Engineer: The target is an archaeal winged helix-turn-helix domain-containing protein.

Target sequence: MAEELKDRILKFLEDKRGQKFNIRAISKELGISYATCLKWVEVLIAENKIKVEDYGNIKLVWVEENERPSGEN

Starting nanobody, numbered sequentially along the chain: QVQLQESGGGLVQAGGSLRLSCAASRSIDSFDFLNWYRQPPGMQRELVATITRSGRIYYADSVKGRFTISRDRARNTVYLQMNSLKPEDTGVYYCNALELNEELNEDYEYWGQGTQVTVSS

A model of the two together, with the target as the first chain:
Amino acid sequence: MAEELKDRILKFLEDKRGQKFNIRAISKELGISYATCLKWVEVLIAENKIKVEDYGNIKLVWVEENERPSGEN
Amino acid sequence: QVQLQESGGGLVQAGGSLRLSCAASRSIDSFDFLNWYRQPPGMQRELVATITRSGRIYYADSVKGRFTISRDRARNTVYLQMNSLKPEDTGVYYCNALELNEELNEDYEYWGQGTQVTVSS
Repeated sequence: MAEELKDRILKFLEDKRGQKFNIRAISKELGISYATCLKWVEVLIAENKIKVEDYGNIKLVWVEENERPSGEN
Repeated sequence: QVQLQESGGGLVQAGGSLRLSCAASRSIDSFDFLNWYRQPPGMQRELVATITRSGRIYYADSVKGRFTISRDRARNTVYLQMNSLKPEDTGVYYCNALELNEELNEDYEYWGQGTQVTVSS
């Protein structure tokens, strides 16, 4: 399920708040292809739900420790 | 080979509307994601909207409530209806399709050549 994968990525990052991950690490942890993972990460960035640092050929993403509560922690 | 051709861009005053079209040379049901990106002047290209094969739709926070992505399978066309346009919506808008392959780390990504949208105050 497409939305299920997006939610799994967000949950993974929320469970590890403050830790930065590249796309390959997330894709391997969740057992999804790099392309699928990258696409959902892009959606999460666009939705302003996760942070990104872009170093050209590497993107690092994370959920901040002091993120405003959305109703679930 | 897949070709994507955008149309419908132009100059519009703030508060106005435009509808972008993206015609595909292959069935749009063959792609896992159909997307609109934009590149504002002097900025990086950013995702605007996504529609999945199953019809799930996602928007950038900055356009939610104002922009609508849709598709017409019979015409192999993806649309972006842009309402309540603001000067910050100015940029080159790109149609994008992502086809996932069964093999790991193998995918195909296709881009249109872009259409200019300019929103004057």

Analyst: All structures and binding outcomes here are computed predictions, not laboratory measurements.

Engineer: The first step is Y58→A + N105→S. What do these binder residues touch?

Analyst: Y58 in CDR2 rests against target K6, W40 and V43, while N105 in CDR3 has no lasting contact. Predicted affinity decreases sharply from the starting design, and no reliable pose emerges. Losing the aromatic ring is a plausible cause, though this step cannot separate the substitutions.

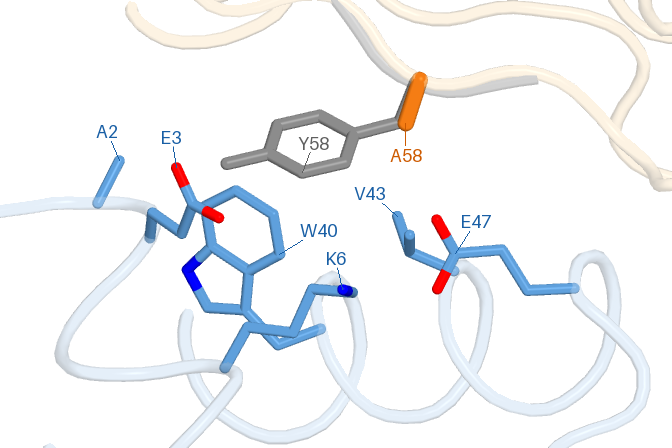
Y58→A overlaid on the earlier pose, with the old side chain gray, the new one orange, and target residues including K6, W40 and V43 blue. These views use one predicted model apiece and draw its polar contacts as dashes; the text follows the consensus of the predictions, so the two can differ.

Engineer: What about D107→E, in CDR3?

Analyst: D107 lies against target A35. The substitution is predicted to be beneficial and is carried forward. Glutamate touches the same alanine, so the contacts do not explain the gain.

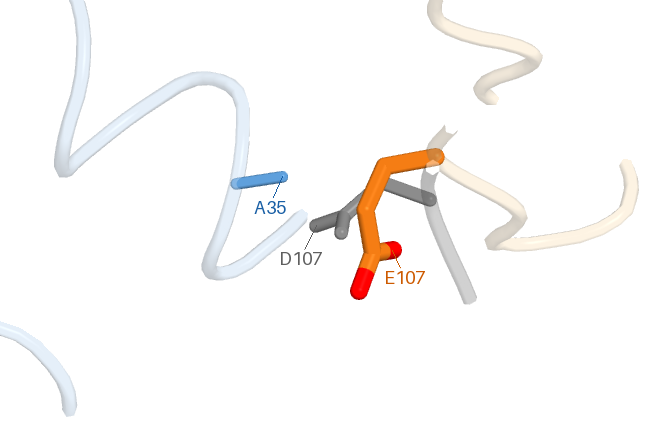
D107→E beside target A35.

Engineer: How does R56→E fare?

Analyst: R56 in CDR2 leans on target E3. The charge reversal is predicted to be neutral, and arginine stays. Glutamate keeps the contact despite bringing two negative charges together, which suggests that charge matters little here.

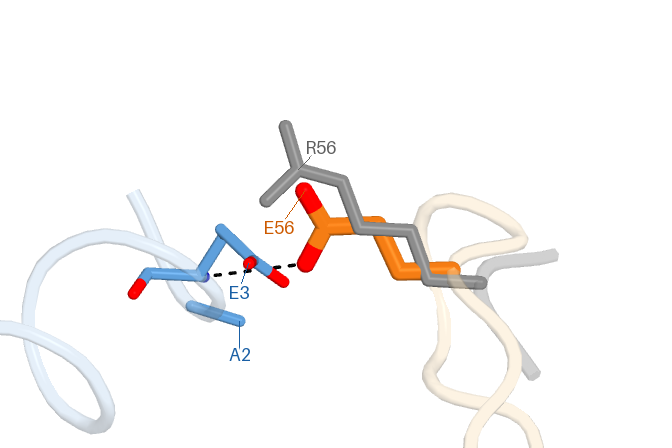
R56→E near target A2 and E3.

Engineer: And E102→I, in CDR3?

Analyst: E102 hydrogen-bonds to target S33 and T36. Predicted binding is weaker than for the best design so far. Isoleucine makes no persistent contact, probably because its side chain cannot bond to those hydroxyls.

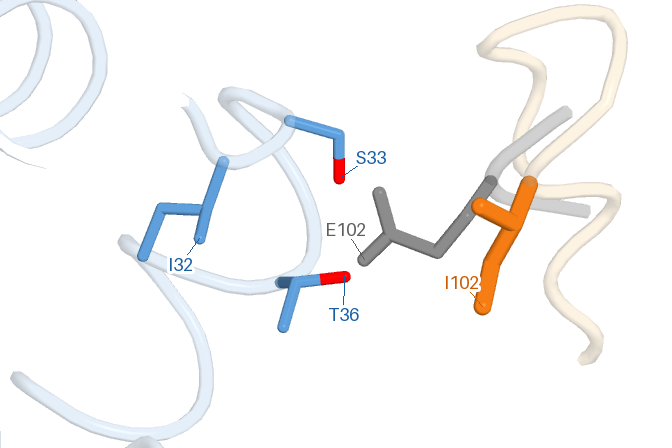
E102→I with target I32, S33 and T36.

Engineer: Next comes F33→G + L98→I.

Analyst: F33 in CDR1 sits against target K39 and W40, and L98 in CDR3 also meets K39. The pair is predicted to destabilize the complex greatly, leaving no dependable pose. Glycine removes an aromatic surface and isoleucine moves a branch toward the backbone; either could disturb the packing around the lysine.

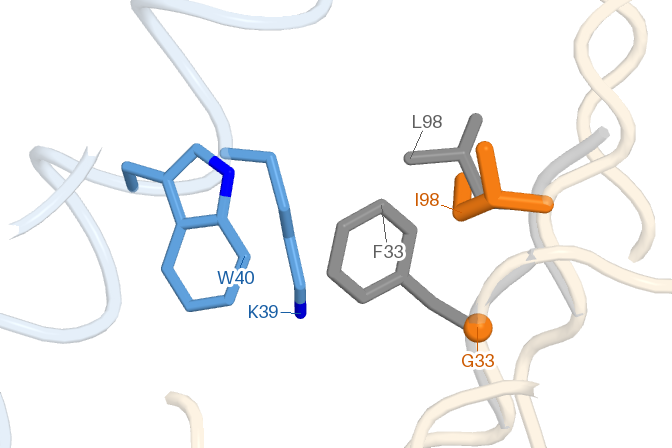
F33→G + L98→I overlaid on the earlier pose, with target K39 and W40.

Engineer: What does N105→Y do?

Analyst: In the best design so far, N105 just grazes target S33. Predicted affinity decreases. Tyrosine finds no steady partner, and so small a contact change leaves the reason unclear.

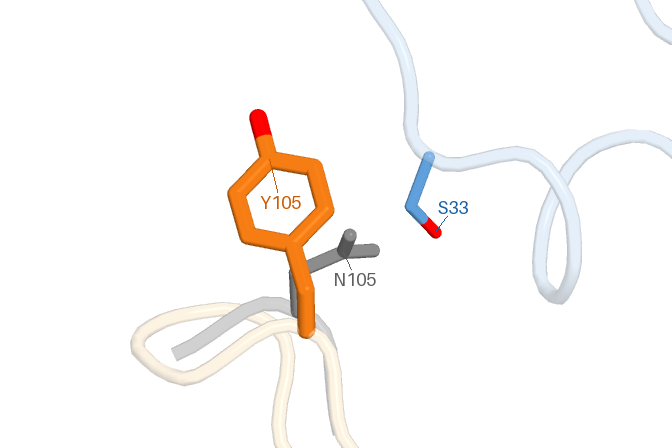
N105→Y near target S33.

Engineer: And Y58→V?

Analyst: This replaces the ring lying on target K6, W40 and V43. It is predicted to be highly damaging, and the binder cannot be placed with confidence. Valine is hydrophobic but probably too small to span that patch.

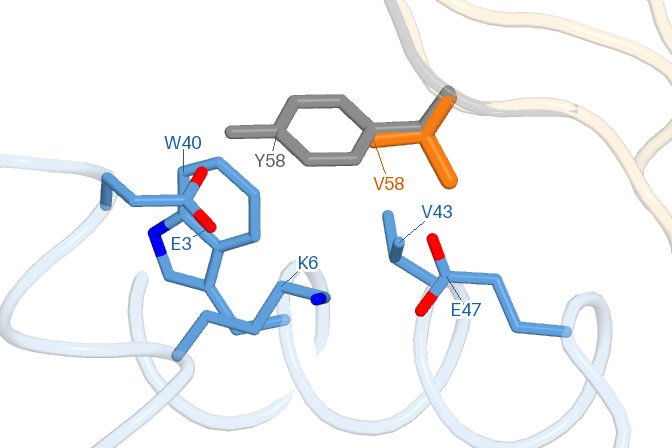
Y58→V overlaid on the earlier pose, with target K6, W40 and V43.

Engineer: What happens with N35→F, in CDR1?

Analyst: N35 hydrogen-bonds to target K39. Predicted binding is much weaker. Phenylalanine presses against K39, which gains bonds to binder Y37, N96 and E109 but loses its contacts with F33 and T50. The ring may crowd the site.

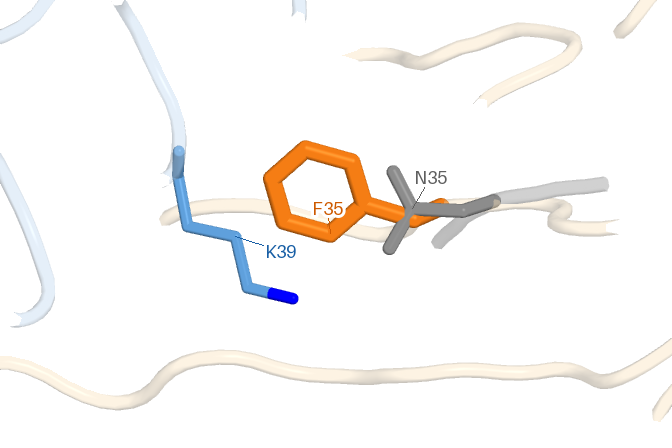
N35→F beside target K39.

Engineer: And N35→V?

Analyst: It removes the same hydrogen bond to target K39. Predicted affinity increases, so V35 joins E107 in the best design so far. Valine nestles against the lysine, which trades its bond with binder T50 for bonds with Y37 and N96, while binder T52 reaches target W40. Phenylalanine also brings those two bonds, so valine's advantage may be its compactness, which preserves the F33 contact.

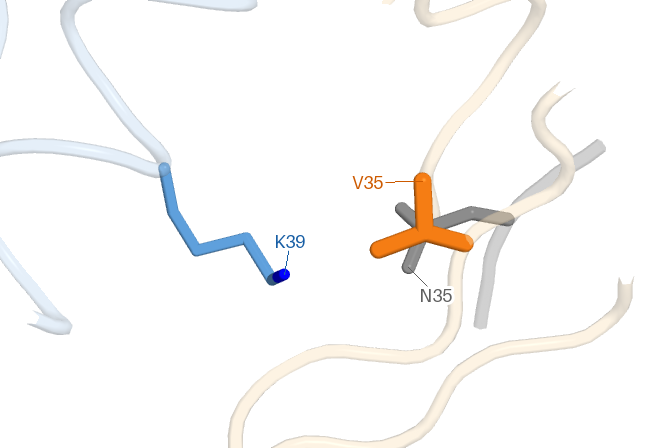
N35→V beside target K39.

Engineer: How about V35→N + L98→M?

Analyst: Both binder residues touch target K39, and L98 also meets target A35. The combination is predicted to be deleterious. Methionine retains only K39, whose hydrogen bonds return from binder Y37 and N96 to N35 and T50. Undoing the valine may be enough to explain this, so methionine's share is unknown.

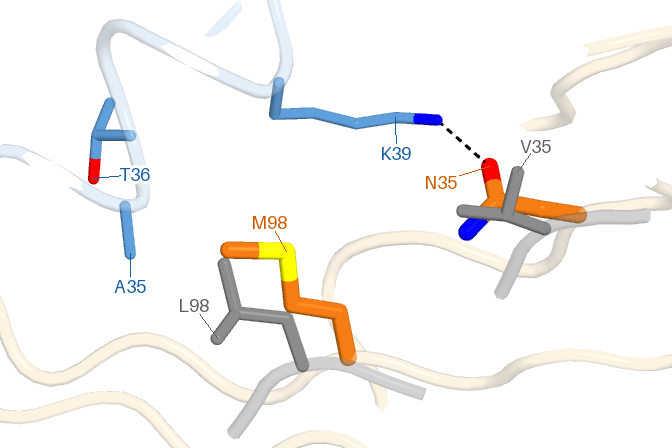
V35→N + L98→M with target A35, T36 and K39.

Engineer: What follows from L100→F, in CDR3?

Analyst: L100 only brushes target T36. Predicted affinity decreases steeply. Phenylalanine settles against target S33; its bulk may strain the loop, but the contacts do not account for so large a loss.

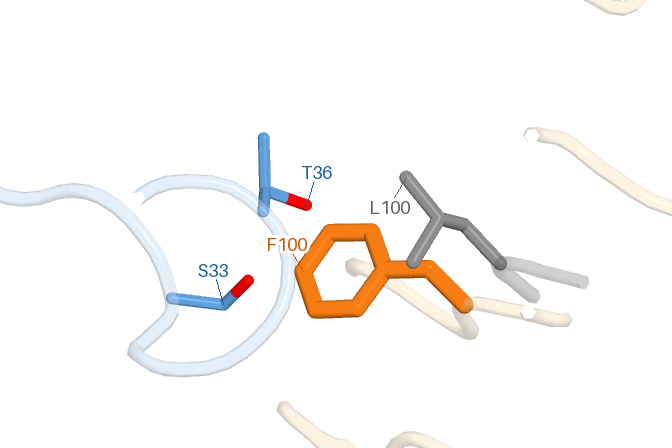
L100→F near target S33 and T36.

Engineer: The next step is N96→D + L98→Y, both in CDR3.

Analyst: N96 hydrogen-bonds to target K39, and L98 covers target A35 and K39. Together the substitutions are predicted to be strongly deleterious. Aspartate forms a salt bridge with K39 and tyrosine adds a bond to target T36, but binder T52 loses target W40. The added bonds may not repay the cost of burying polar groups or fitting a ring.

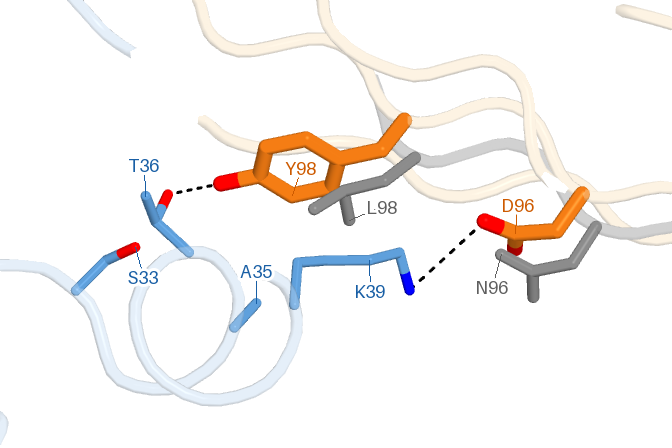
N96→D + L98→Y with target A35, T36 and K39.

Engineer: And L98→K alone?

Analyst: The leucine again starts against target A35 and K39. Lysine is predicted to destabilize the complex severely, with no trustworthy pose. A likely reason is that it puts a positive charge beside the target's own lysine, in place of nonpolar packing.

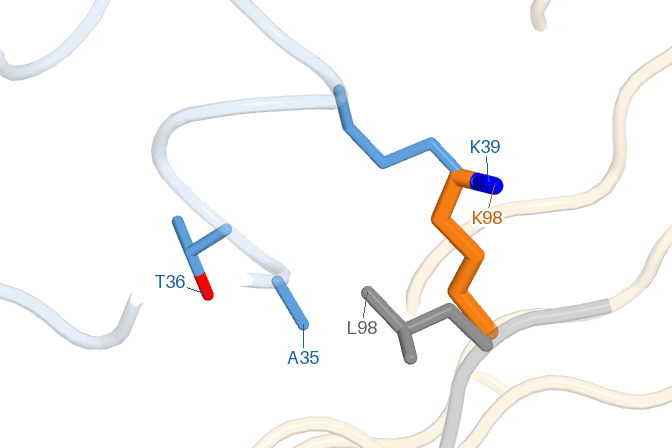
L98→K overlaid on the earlier pose, with target A35, T36 and K39.

Engineer: What about E107→N?

Analyst: In the best design so far, E107 touches target A35 and hydrogen-bonds to target S33. The substitution is predicted to be tolerated, with no clear gain, so glutamate remains. Asparagine keeps only the A35 contact, suggesting that neither the charge nor the bond is essential.

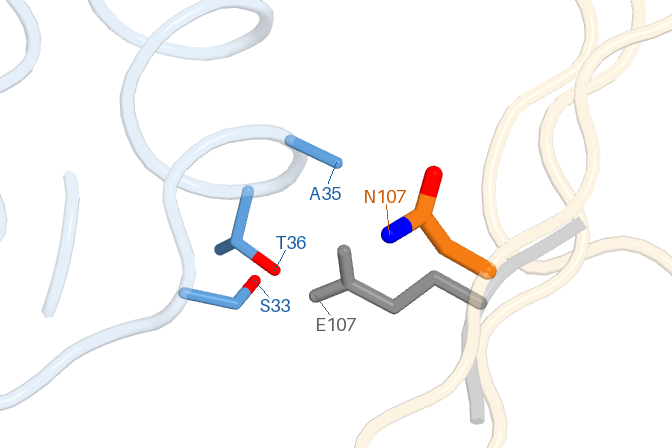
E107→N with target S33, A35 and T36.

Engineer: How does V35→N + L98→F compare?

Analyst: V35 and L98 both contact target K39, with L98 also on target A35. Predicted binding is far weaker. Phenylalanine keeps leucine's partners, but asparagine hardly reaches K39, and binder T52 loses target W40. The drop exceeds that for V35→N + L98→M, hinting that a rigid ring fits position 98 poorly.

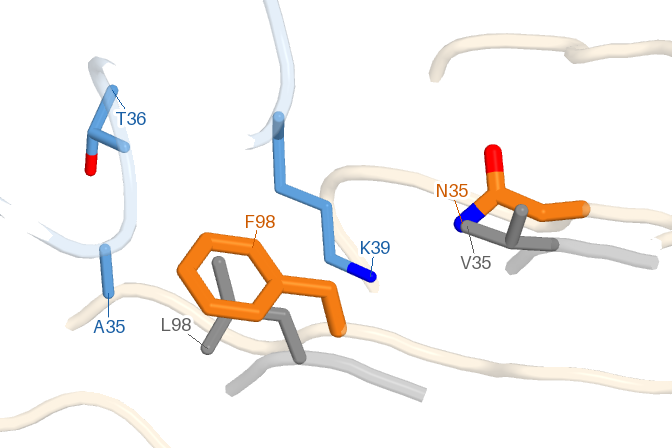
V35→N + L98→F with target A35, T36 and K39.

Engineer: And E109→W, in CDR3?

Analyst: E109 forms a salt bridge with target K39. The change is predicted to be very damaging. Tryptophan spreads over target A35, L38 and K39, while binder T52 parts from target W40. The extra surface apparently cannot replace the charge pairing.

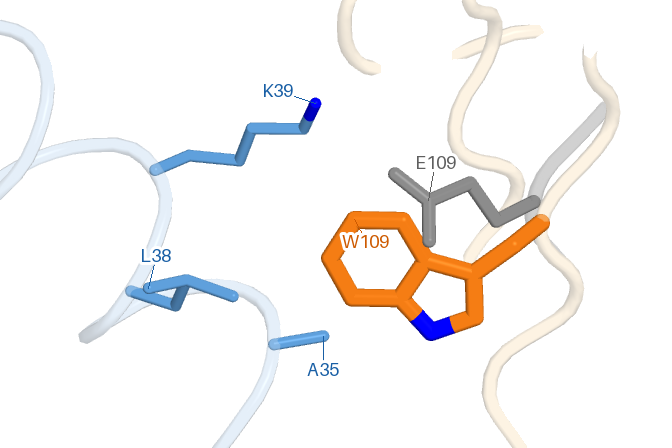
E109→W with target A35, L38 and K39.

Engineer: What comes of T52→L + R56→N, in CDR2?

Analyst: T52 touches target W40, and R56 touches target E3. The pair is predicted to stabilize the complex, and both are carried forward. Leucine spans W40 and E3, while binder N56 and S54 each hydrogen-bond to E3. Broader packing and the new bonds may both help, but neither substitution is tested alone.

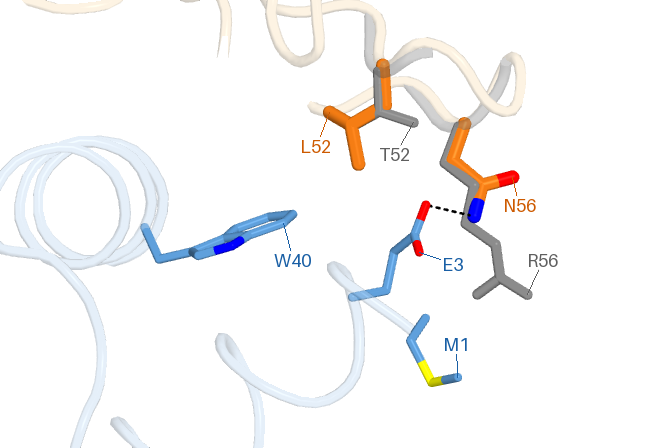
T52→L + R56→N with target M1, E3 and W40.

Engineer: And S54→A + L100→F?

Analyst: S54 in CDR2 hydrogen-bonds to target E3, and L100 skims target T36. Predicted affinity decreases. Neither new residue holds a contact, and binder L52 and N56 no longer pack against E3. The missing hydroxyl may loosen CDR2, but L100→F is unfavorable by itself earlier, so the cause is uncertain.

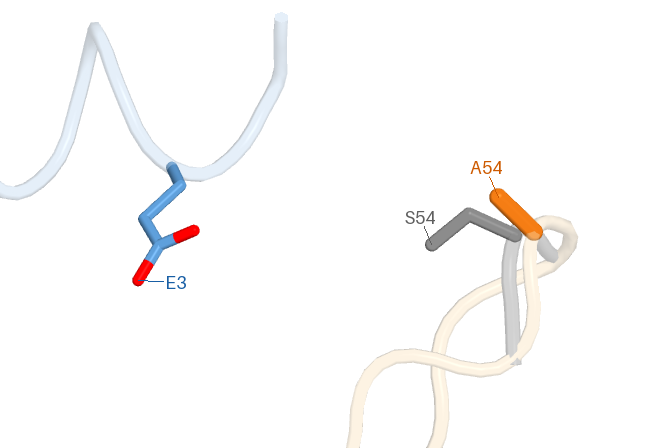
S54→A beside target E3.

Engineer: Which design is best overall?

Analyst: The one carrying N35→V + T52→L + R56→N + D107→E. Its predicted binding is much stronger than that of the starting design, and its interface is modelled with confidence.

Final sequence: QVQLQESGGGLVQAGGSLRLSCAASRSIDSFDFLVWYRQPPGMQRELVATILRSGNIYYADSVKGRFTISRDRARNTVYLQMNSLKPEDTGVYYCNALELNEELNEEYEYWGQGTQVTVSS

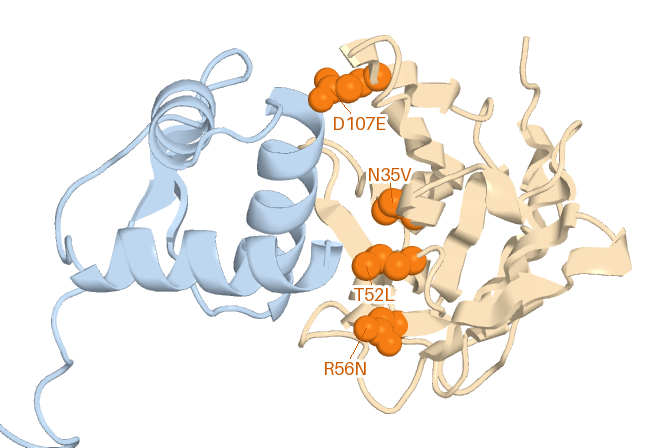
The final complex, with the target pale blue, the binder pale orange, and side chains that differ from the start as orange spheres.

Engineer: So what does this target want from a binder?

Analyst: The predictions favor a close-fitting pocket around target K39. Binder F33, a compact V35 and L98 supply nonpolar packing, Y37 and N96 supply hydrogen bonds, and E109 supplies a negative charge. They also favor a large aromatic at binder position 58, over target K6, W40 and V43. Nearby, hydrophobic L52 and polar N56 are favored as a pair, engaging target E3 alongside S54.

At binder position 107, against target A35, glutamate is preferred to aspartate, and asparagine does about as well as glutamate. Framework L47, A60 and D61 meet the target around A46, and Q44 bonds to target D54, though no step tests them.

In the binder, the predictions argue against shrinking Y58, placing rings at 35, 100 or 105, putting lysine or probably a ring at 98, and trading E102 or E109 for hydrophobic residues. Around target K39, they favor side chains that match in size and charge over bulkier ones that merely add contacts.